Student: The target is a DUF192 domain-containing protein, with this sequence: MTAQAKISGQVINLQVPKTPEQHASGLMYRTELADDQGMLFSFDPPRQVNFWMKNCKISLDMIFLQSDVVQAIAVDVPPCVADPCPMYGSGVPVDQVIEIRGGRTKELGLKVGDRIIIRNENSIIYRG

The starting design is a 75-residue minibinder: MAPLIPEVVPREDLRARVQELLDRGIEAQVVVEDRDGEPVNFWVAEGLTDEDLAEIYGDYDEEDYTVVLYRQEEQ

Predicted complex (target, then binder):
């Protein structure tokens, strides 16, 4: 399953984990992530969430959202190289988290308080 | 990166809960948080020793600190 977010005029294509195993793995072991690629985690009901960088190979940015509004941004979060791994939290309840390549949110000029609309690819268009 | 689910654990239940998660292959960290919810110490749940447990029980009064398991999403 995929989704799209438009951030500062750029379309970011998001993978959406479907299974608990995919959710638990996230972007672990990835050695690259293109400028227009990311991952989307959704939480219903909204809750405070924490993430870790265990088994990640690249730095990532995390965008924490509630009702389409950016609540927090973790910028350029490094891979975890030794146990126990640090955690990176929203600090407030959120309903979605976007992960993209480390540093990308600064390139895009994203700020806390900005609005990001996410659309599921499967619900967008049918020809006919 | 991957999400961790917080689970507040009474101290008398901590060893048993950690063992249950390990038996199911679910990774976790044991975190001691202060009254403000700030982490002040943490351990990998796998390999948690009796000495670690003694520190958690003895050095962190229940009035001032909370033990939270931050675990992977269950299967």
């Amino acid at each position: 399953m995929t989704a799209q977010a438009k951030i500062s005029g750029q379309v970011i294509n998001l993978q959406v984990p479907k299974t608990p195993e995919q959710h638990a793995s996230g972007l672990m072991y990835r050695t690259e992530l293109a400028d227009d690629q990311g991952m989307l985690f959704s939480f219903d009901p909204p809750r405070q969430v924490n993430f870790w960088m265990k088994n990640c190979k690249i730095s990532l940015d995390m965008i924490f959202l509630q009702s389409d509004v950016v609540q927090a941004i973790a910028v350029d979060v490094p891979p975890c190289v030794a146990d126990p791994c640090p955690m990176y939290g929203s600090g407030v309840p959120v309903d979605q988290v976007i992960e993209i390549r480390g540093g990308r949110t600064k390139e895009l000029g994203l700020k806390v308080g900005d609005r990001i609309i996410i659309r599921n690819e499967n619900s967008i268009i049918y020809r006919g | 990166m991957a999400p961790l689910i917080p689970e507040v654990v009474p101290r008398e239940d901590l060893r048993a809960r950690v063992q249950e998660l390990l038996d199911r292959g679910i990774e976790a960290q044991v975190v001691v948080e202060d009254r403000d919810g700030e982490p002040v110490n943490f351990w990998v749940a796998e390999g948690l020793t009796d000495e670690d447990l003694a520190e958690i029980y003895g050095d962190y009064d229940e009035e001032d600190y909370t033990v939270v398991l931050y675990r992977q999403e269950e299967q």

How does it sit on the target?

Tutor: Both the structures and the effects on binding are computed estimates, with no experimental test behind them. The binder's N-terminal loop lies along the target's Asn50 to Trp52 stretch, held by backbone hydrogen bonds from Ala2 and Leu4, with Met1 and Pro3 among hydrophobic side chains. The binder's strands present Gln29, Phe42, Val44 and Tyr70 to the target loop from Asp83 to Met87. Its loop residues Glu27, Gln72 and Glu73 reach the target's Lys54, Ala24 and His23, respectively.

Student: What does A2G do?

Tutor: Predicted affinity increases, and this variant becomes the working design. Ala2 touches the target's Ala24 and forms a backbone hydrogen bond with its Trp52. Gly2 only grazes its surroundings, and that bond passes to binder Met1, which trades the target's Met62 and Val77 for Cys56. Glycine's small size and flexibility may let the terminus settle differently.

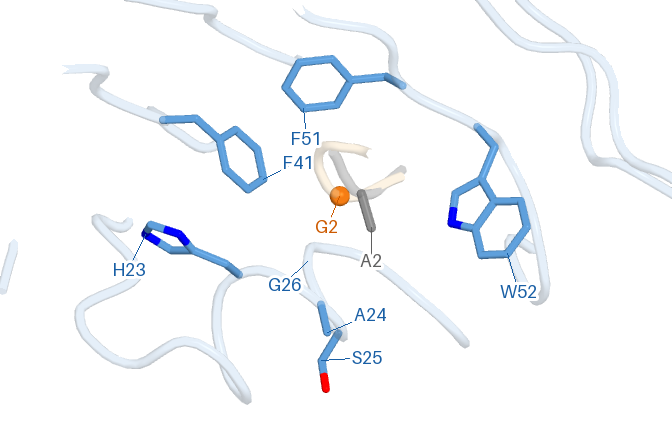
A2G, with the old side chain in gray, the new residue in orange and target residues including Ala24, Phe51 and Trp52 in blue. In every panel, a dashed line is a polar contact in that particular model; the text counts only contacts that most of the models share.

Student: And I5D?

Tutor: It scores below the working design. Ile5, on the first strand, rests against the target's Arg47, and aspartate makes a salt bridge there instead. The charge pair perhaps fails to repay the lost nonpolar contact and the cost of shedding water.

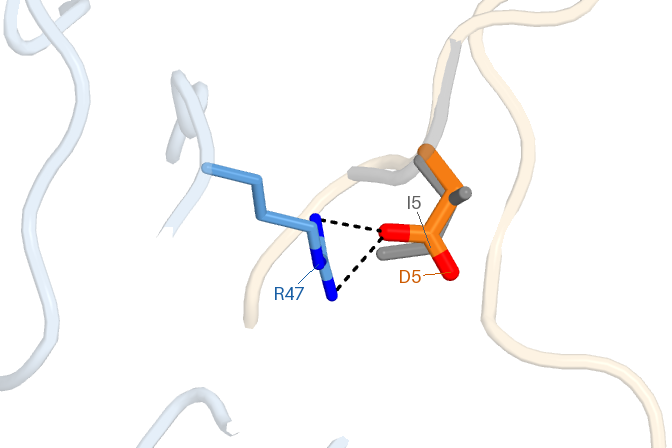
I5D beside the target's Arg47.

Student: How does Y70L fare?

Tutor: Predicted affinity is much lower. Tyr70, on the fourth strand, lies against the target's Asn50 and Met87, and with leucine the binder cannot be placed reliably. The broad aromatic ring probably covers that surface in a way leucine cannot.

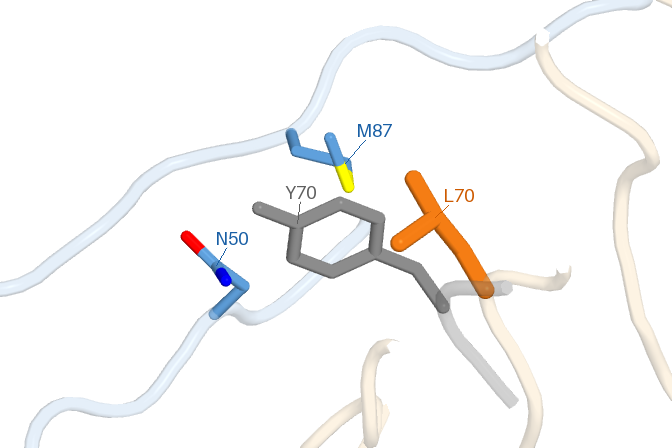
Y70L with the target's Asn50 and Met87.

Student: What about E27V?

Tutor: It comes out far behind in the prediction. Glu27 leans on the target's Trp52 and forms a salt bridge with its Lys54. The variant's binding geometry is uncertain, but a short, uncharged valine cannot supply that bridge.

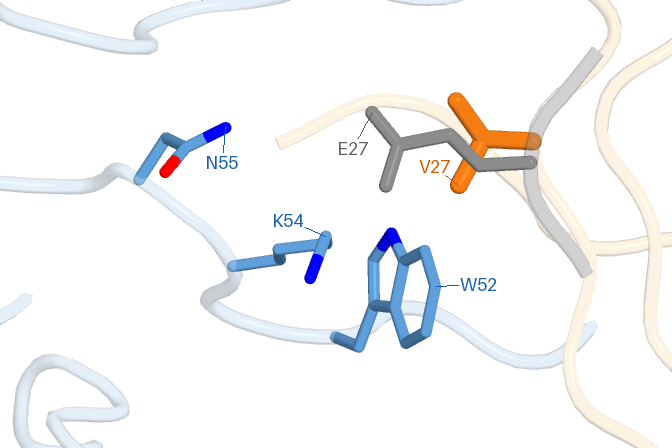
E27V near the target's Trp52, Lys54 and Asn55.

Student: What happens with Q29H?

Tutor: The mutation is predicted to destabilize the complex greatly. From the second strand, Gln29 touches the target's Trp52 and Pro84 and hydrogen-bonds to the backbone of its Cys85. No dependable arrangement emerges with histidine, whose rigid ring may not reproduce the amide's fit.

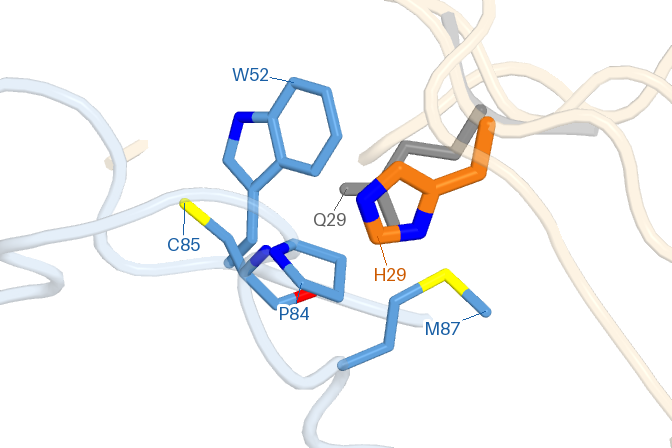
Q29H among the target's Trp52, Pro84, Cys85 and Met87.

Student: And L4V?

Tutor: Predicted affinity decreases. Leu4 bonds to the backbone of the target's Asn50 and nestles against its Trp52 and Met87. Valine is shorter and may not reach as well, though its placement is too uncertain to tell.

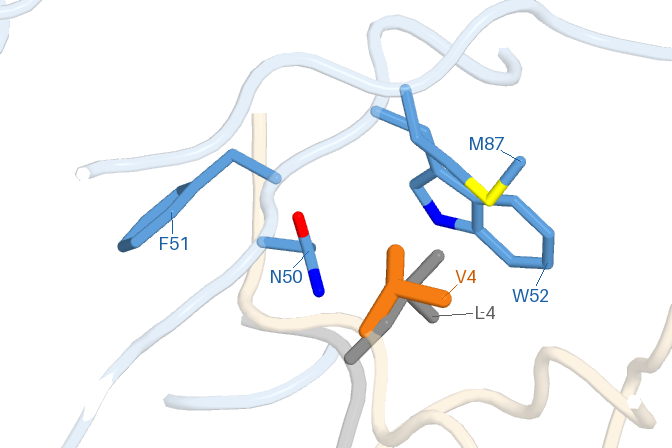
L4V with the target's Asn50, Trp52 and Met87.

Student: What does P3N give?

Tutor: It scores far below the working design. Pro3 sits in an aromatic cluster formed by the target's His23, Phe41, Phe43 and Phe51. The variant has no trustworthy bound model, but polar asparagine plausibly suits those rings poorly, and it gives up proline's backbone rigidity.

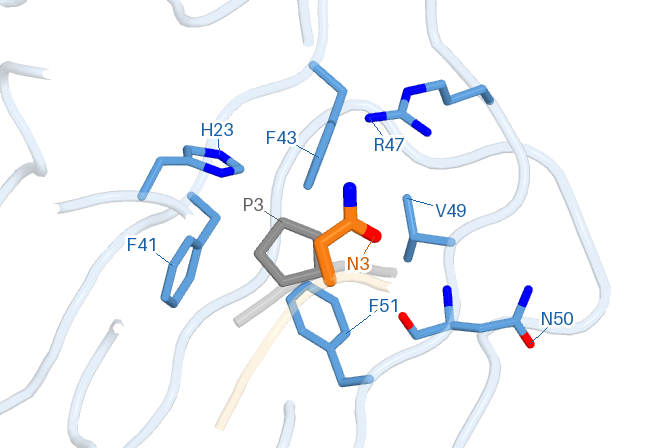
P3N amid target residues including His23, Phe41, Phe43 and Phe51.

Student: How about Q29V?

Tutor: Predicted affinity decreases sharply, and the binder's position becomes unclear. Valine lacks both glutamine's length and the amide that bonds to the target's Cys85, and either loss could matter.

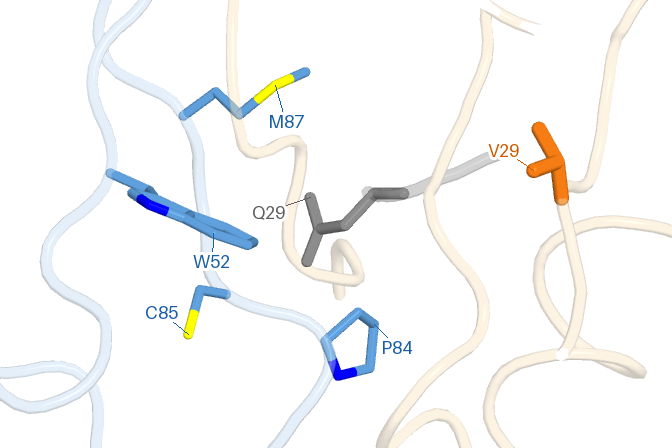
Q29V laid onto the earlier design's pose, with the target's Trp52, Pro84, Cys85 and Met87.

Student: And Q72N?

Tutor: Predicted affinity is essentially unchanged, so Gln72 stays. The shorter amide keeps the target's Ala24 but loses its Trp52. Binder Gly2 gains a backbone hydrogen bond to the target's His23, while Pro3 loses touch with that histidine and Glu27 loses its salt bridge. These shifts may cancel, and they suggest that Glu27 offers more than the bridge alone.

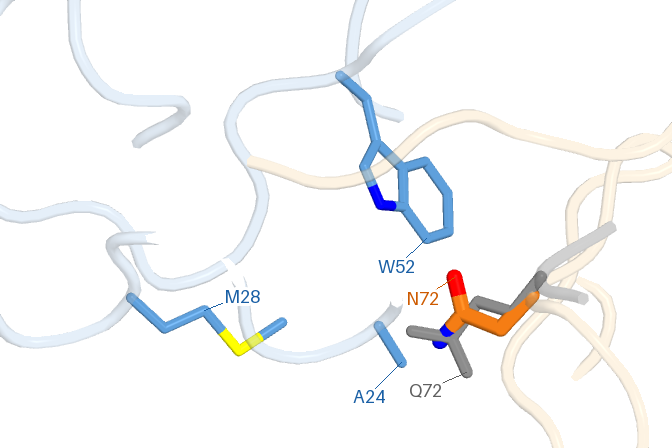
Q72N near the target's Ala24, Met28 and Trp52.

Student: What does G2D do?

Tutor: It is predicted to destabilize the complex severely. Gly2 brushes the target's Ala24, Phe41, Phe51 and Trp52, among others. No clear binding mode appears with aspartate, which probably brings too much bulk and charge into a close, largely nonpolar space.

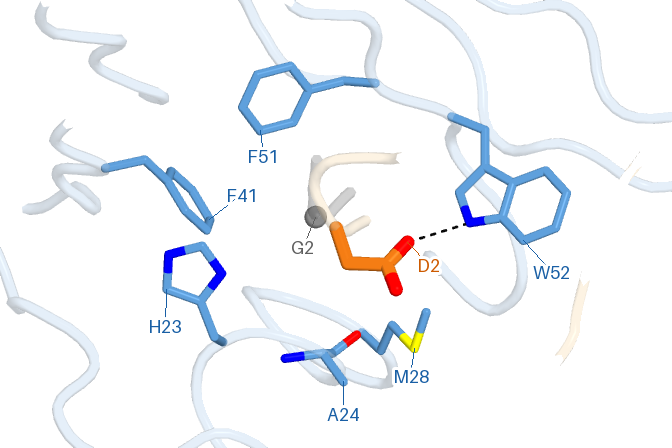
G2D with target residues including Ala24, Phe41, Phe51 and Trp52.

Student: What about E73K?

Tutor: This variant comes out behind in the prediction. Glu73 touches Pro20 and hydrogen-bonds to His23, both in a helical part of the target. Lysine's charged amine cannot accept a hydrogen bond, a possible explanation, although the new contacts are unresolved.

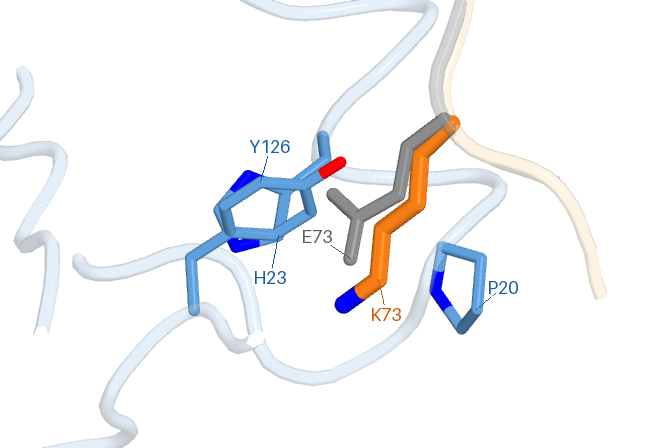
E73K with the target's Pro20, His23 and Tyr126.

Student: And V44S?

Tutor: It scores above the working design and is carried forward with A2G. On the third strand, serine touches the target's Asp83 and Pro84 just as valine does, and binder Gln29 gains packing against the target's Cys85. A small polar group may be a better neighbor for the aspartate, though no new hydrogen bond appears.

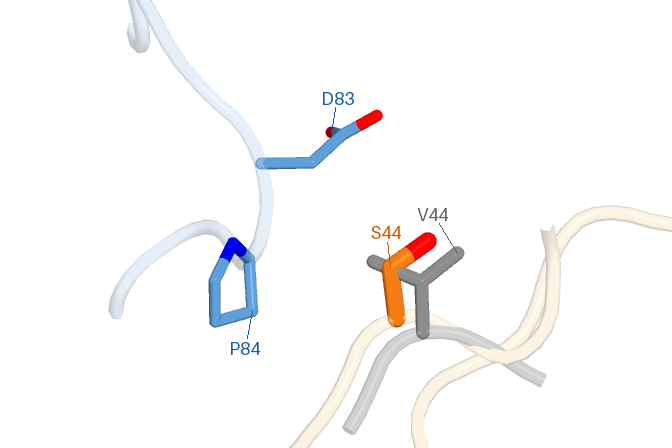
V44S beside the target's Asp83 and Pro84.

Student: How does M1K fare?

Tutor: Predicted affinity is much higher, and the mutation joins the working design. Before the change, Met1 touches the target's Gly26, Leu27, Met28 and Cys56. Lys1 instead lies against its Ser25, Met28, Trp52 and Lys54, keeps the backbone bond to Trp52, and adds a hydrogen bond from its own backbone to the target's Glu99. Binder Gly2 gains a backbone bond to the target's Ala24, which Gln72 releases, and Ile5 picks up contact with the target's Arg47. Lysine forms no salt bridge, so the benefit may come from reseating the whole terminus.

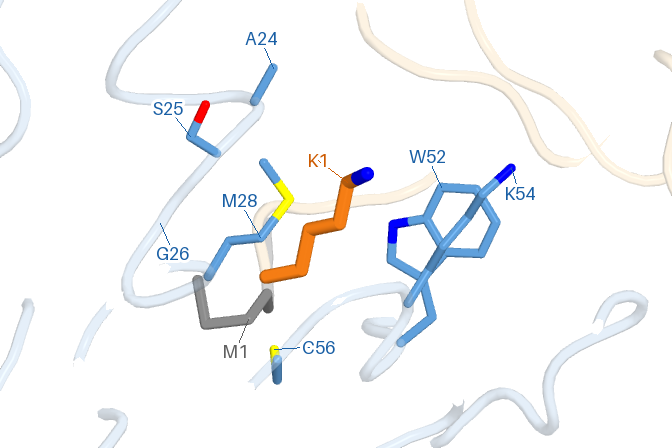
M1K with target residues including Ser25, Met28, Trp52 and Lys54.

Student: What happens with L4Y?

Tutor: It scores far below the working design and yields no reliable docking. Leucine fits against the target's Trp52 and Met87, where tyrosine may simply be too large.

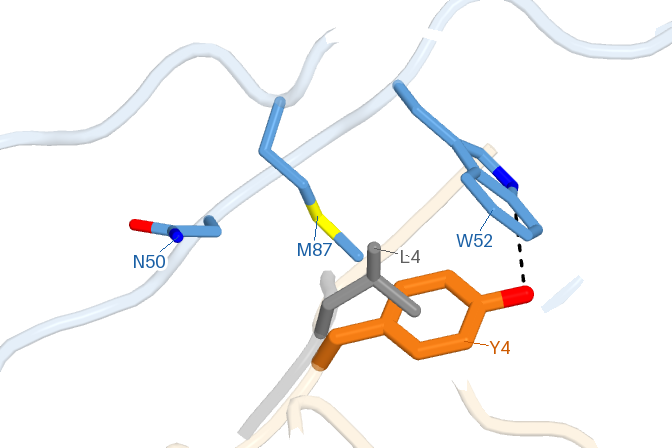
L4Y near the target's Asn50, Trp52 and Met87.

Student: And L4N?

Tutor: Predicted affinity decreases steeply. Yet asparagine keeps the backbone bond to the target's Asn50 and still touches its Trp52 and Met87. Elsewhere, binder Lys1 loses the target's Ser25, while Pro3, Gln29 and Gln72 gain contacts. The contacts alone do not explain the drop; burying a polar amide against nonpolar groups may be the cost.

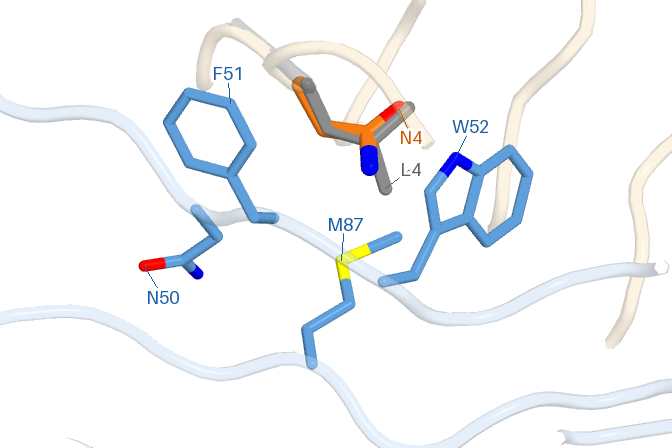
L4N with the target's Asn50, Phe51, Trp52 and Met87.

Student: What about Q29M?

Tutor: It comes out behind in the prediction. Methionine keeps the target's Trp52 and Pro84 and adds its Met87, but loses both the packing and the hydrogen bond with Cys85. A new salt bridge from binder Glu73 to the target's Arg47 does not make up the difference. The setback is smaller than with histidine or valine, suggesting that a long, flexible chain does part of glutamine's job.

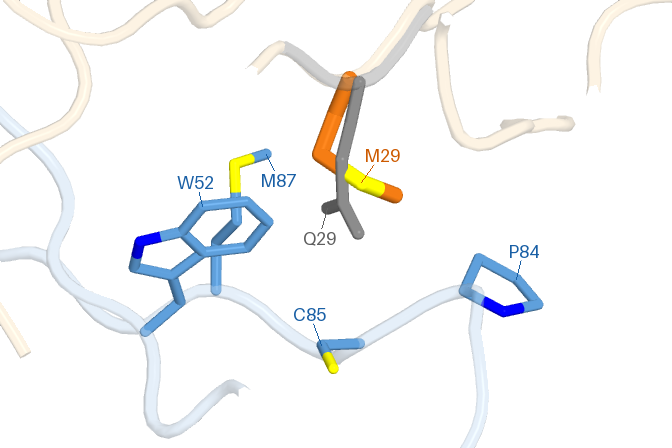
Q29M among the target's Trp52, Pro84, Cys85 and Met87.

Student: Which design is best overall?

Tutor: A2G+V44S+M1K, which scores far above the start and has a confidently predicted interface. Its sequence is: KGPLIPEVVPREDLRARVQELLDRGIEAQVVVEDRDGEPVNFWSAEGLTDEDLAEIYGDYDEEDYTVVLYRQEEQ

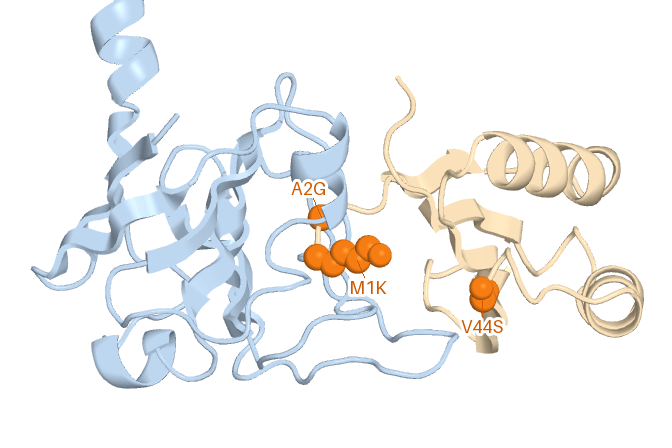
The whole final complex, with the target in pale blue, the binder in pale orange and the side chains that differ from the start as orange spheres.

Student: So what does this target want from a binder?

Tutor: The predictions favor an N-terminal loop whose backbone bonds to the target's Ala24, Asn50, Trp52 and Glu99. That loop does best with lysine at position 1, glycine at 2, proline at 3 for the aromatic cluster, and a medium-sized hydrophobic leucine at 4. Beyond it, they favor binder Glu27 by the target's Trp52 and Lys54, Gln29 bonding to its Cys85, aromatic Tyr70 against its Met87, and small, polar Ser44 beside its Asp83. Binder position 72 accepts either amide.

They disfavor aspartate at 2 or 5, asparagine at 3 or 4, a smaller or bulkier residue at 4, lysine at 73, and aliphatic replacements at 27, 29 or 70, as well as histidine at 29. A new salt bridge alone does not ensure higher predicted affinity.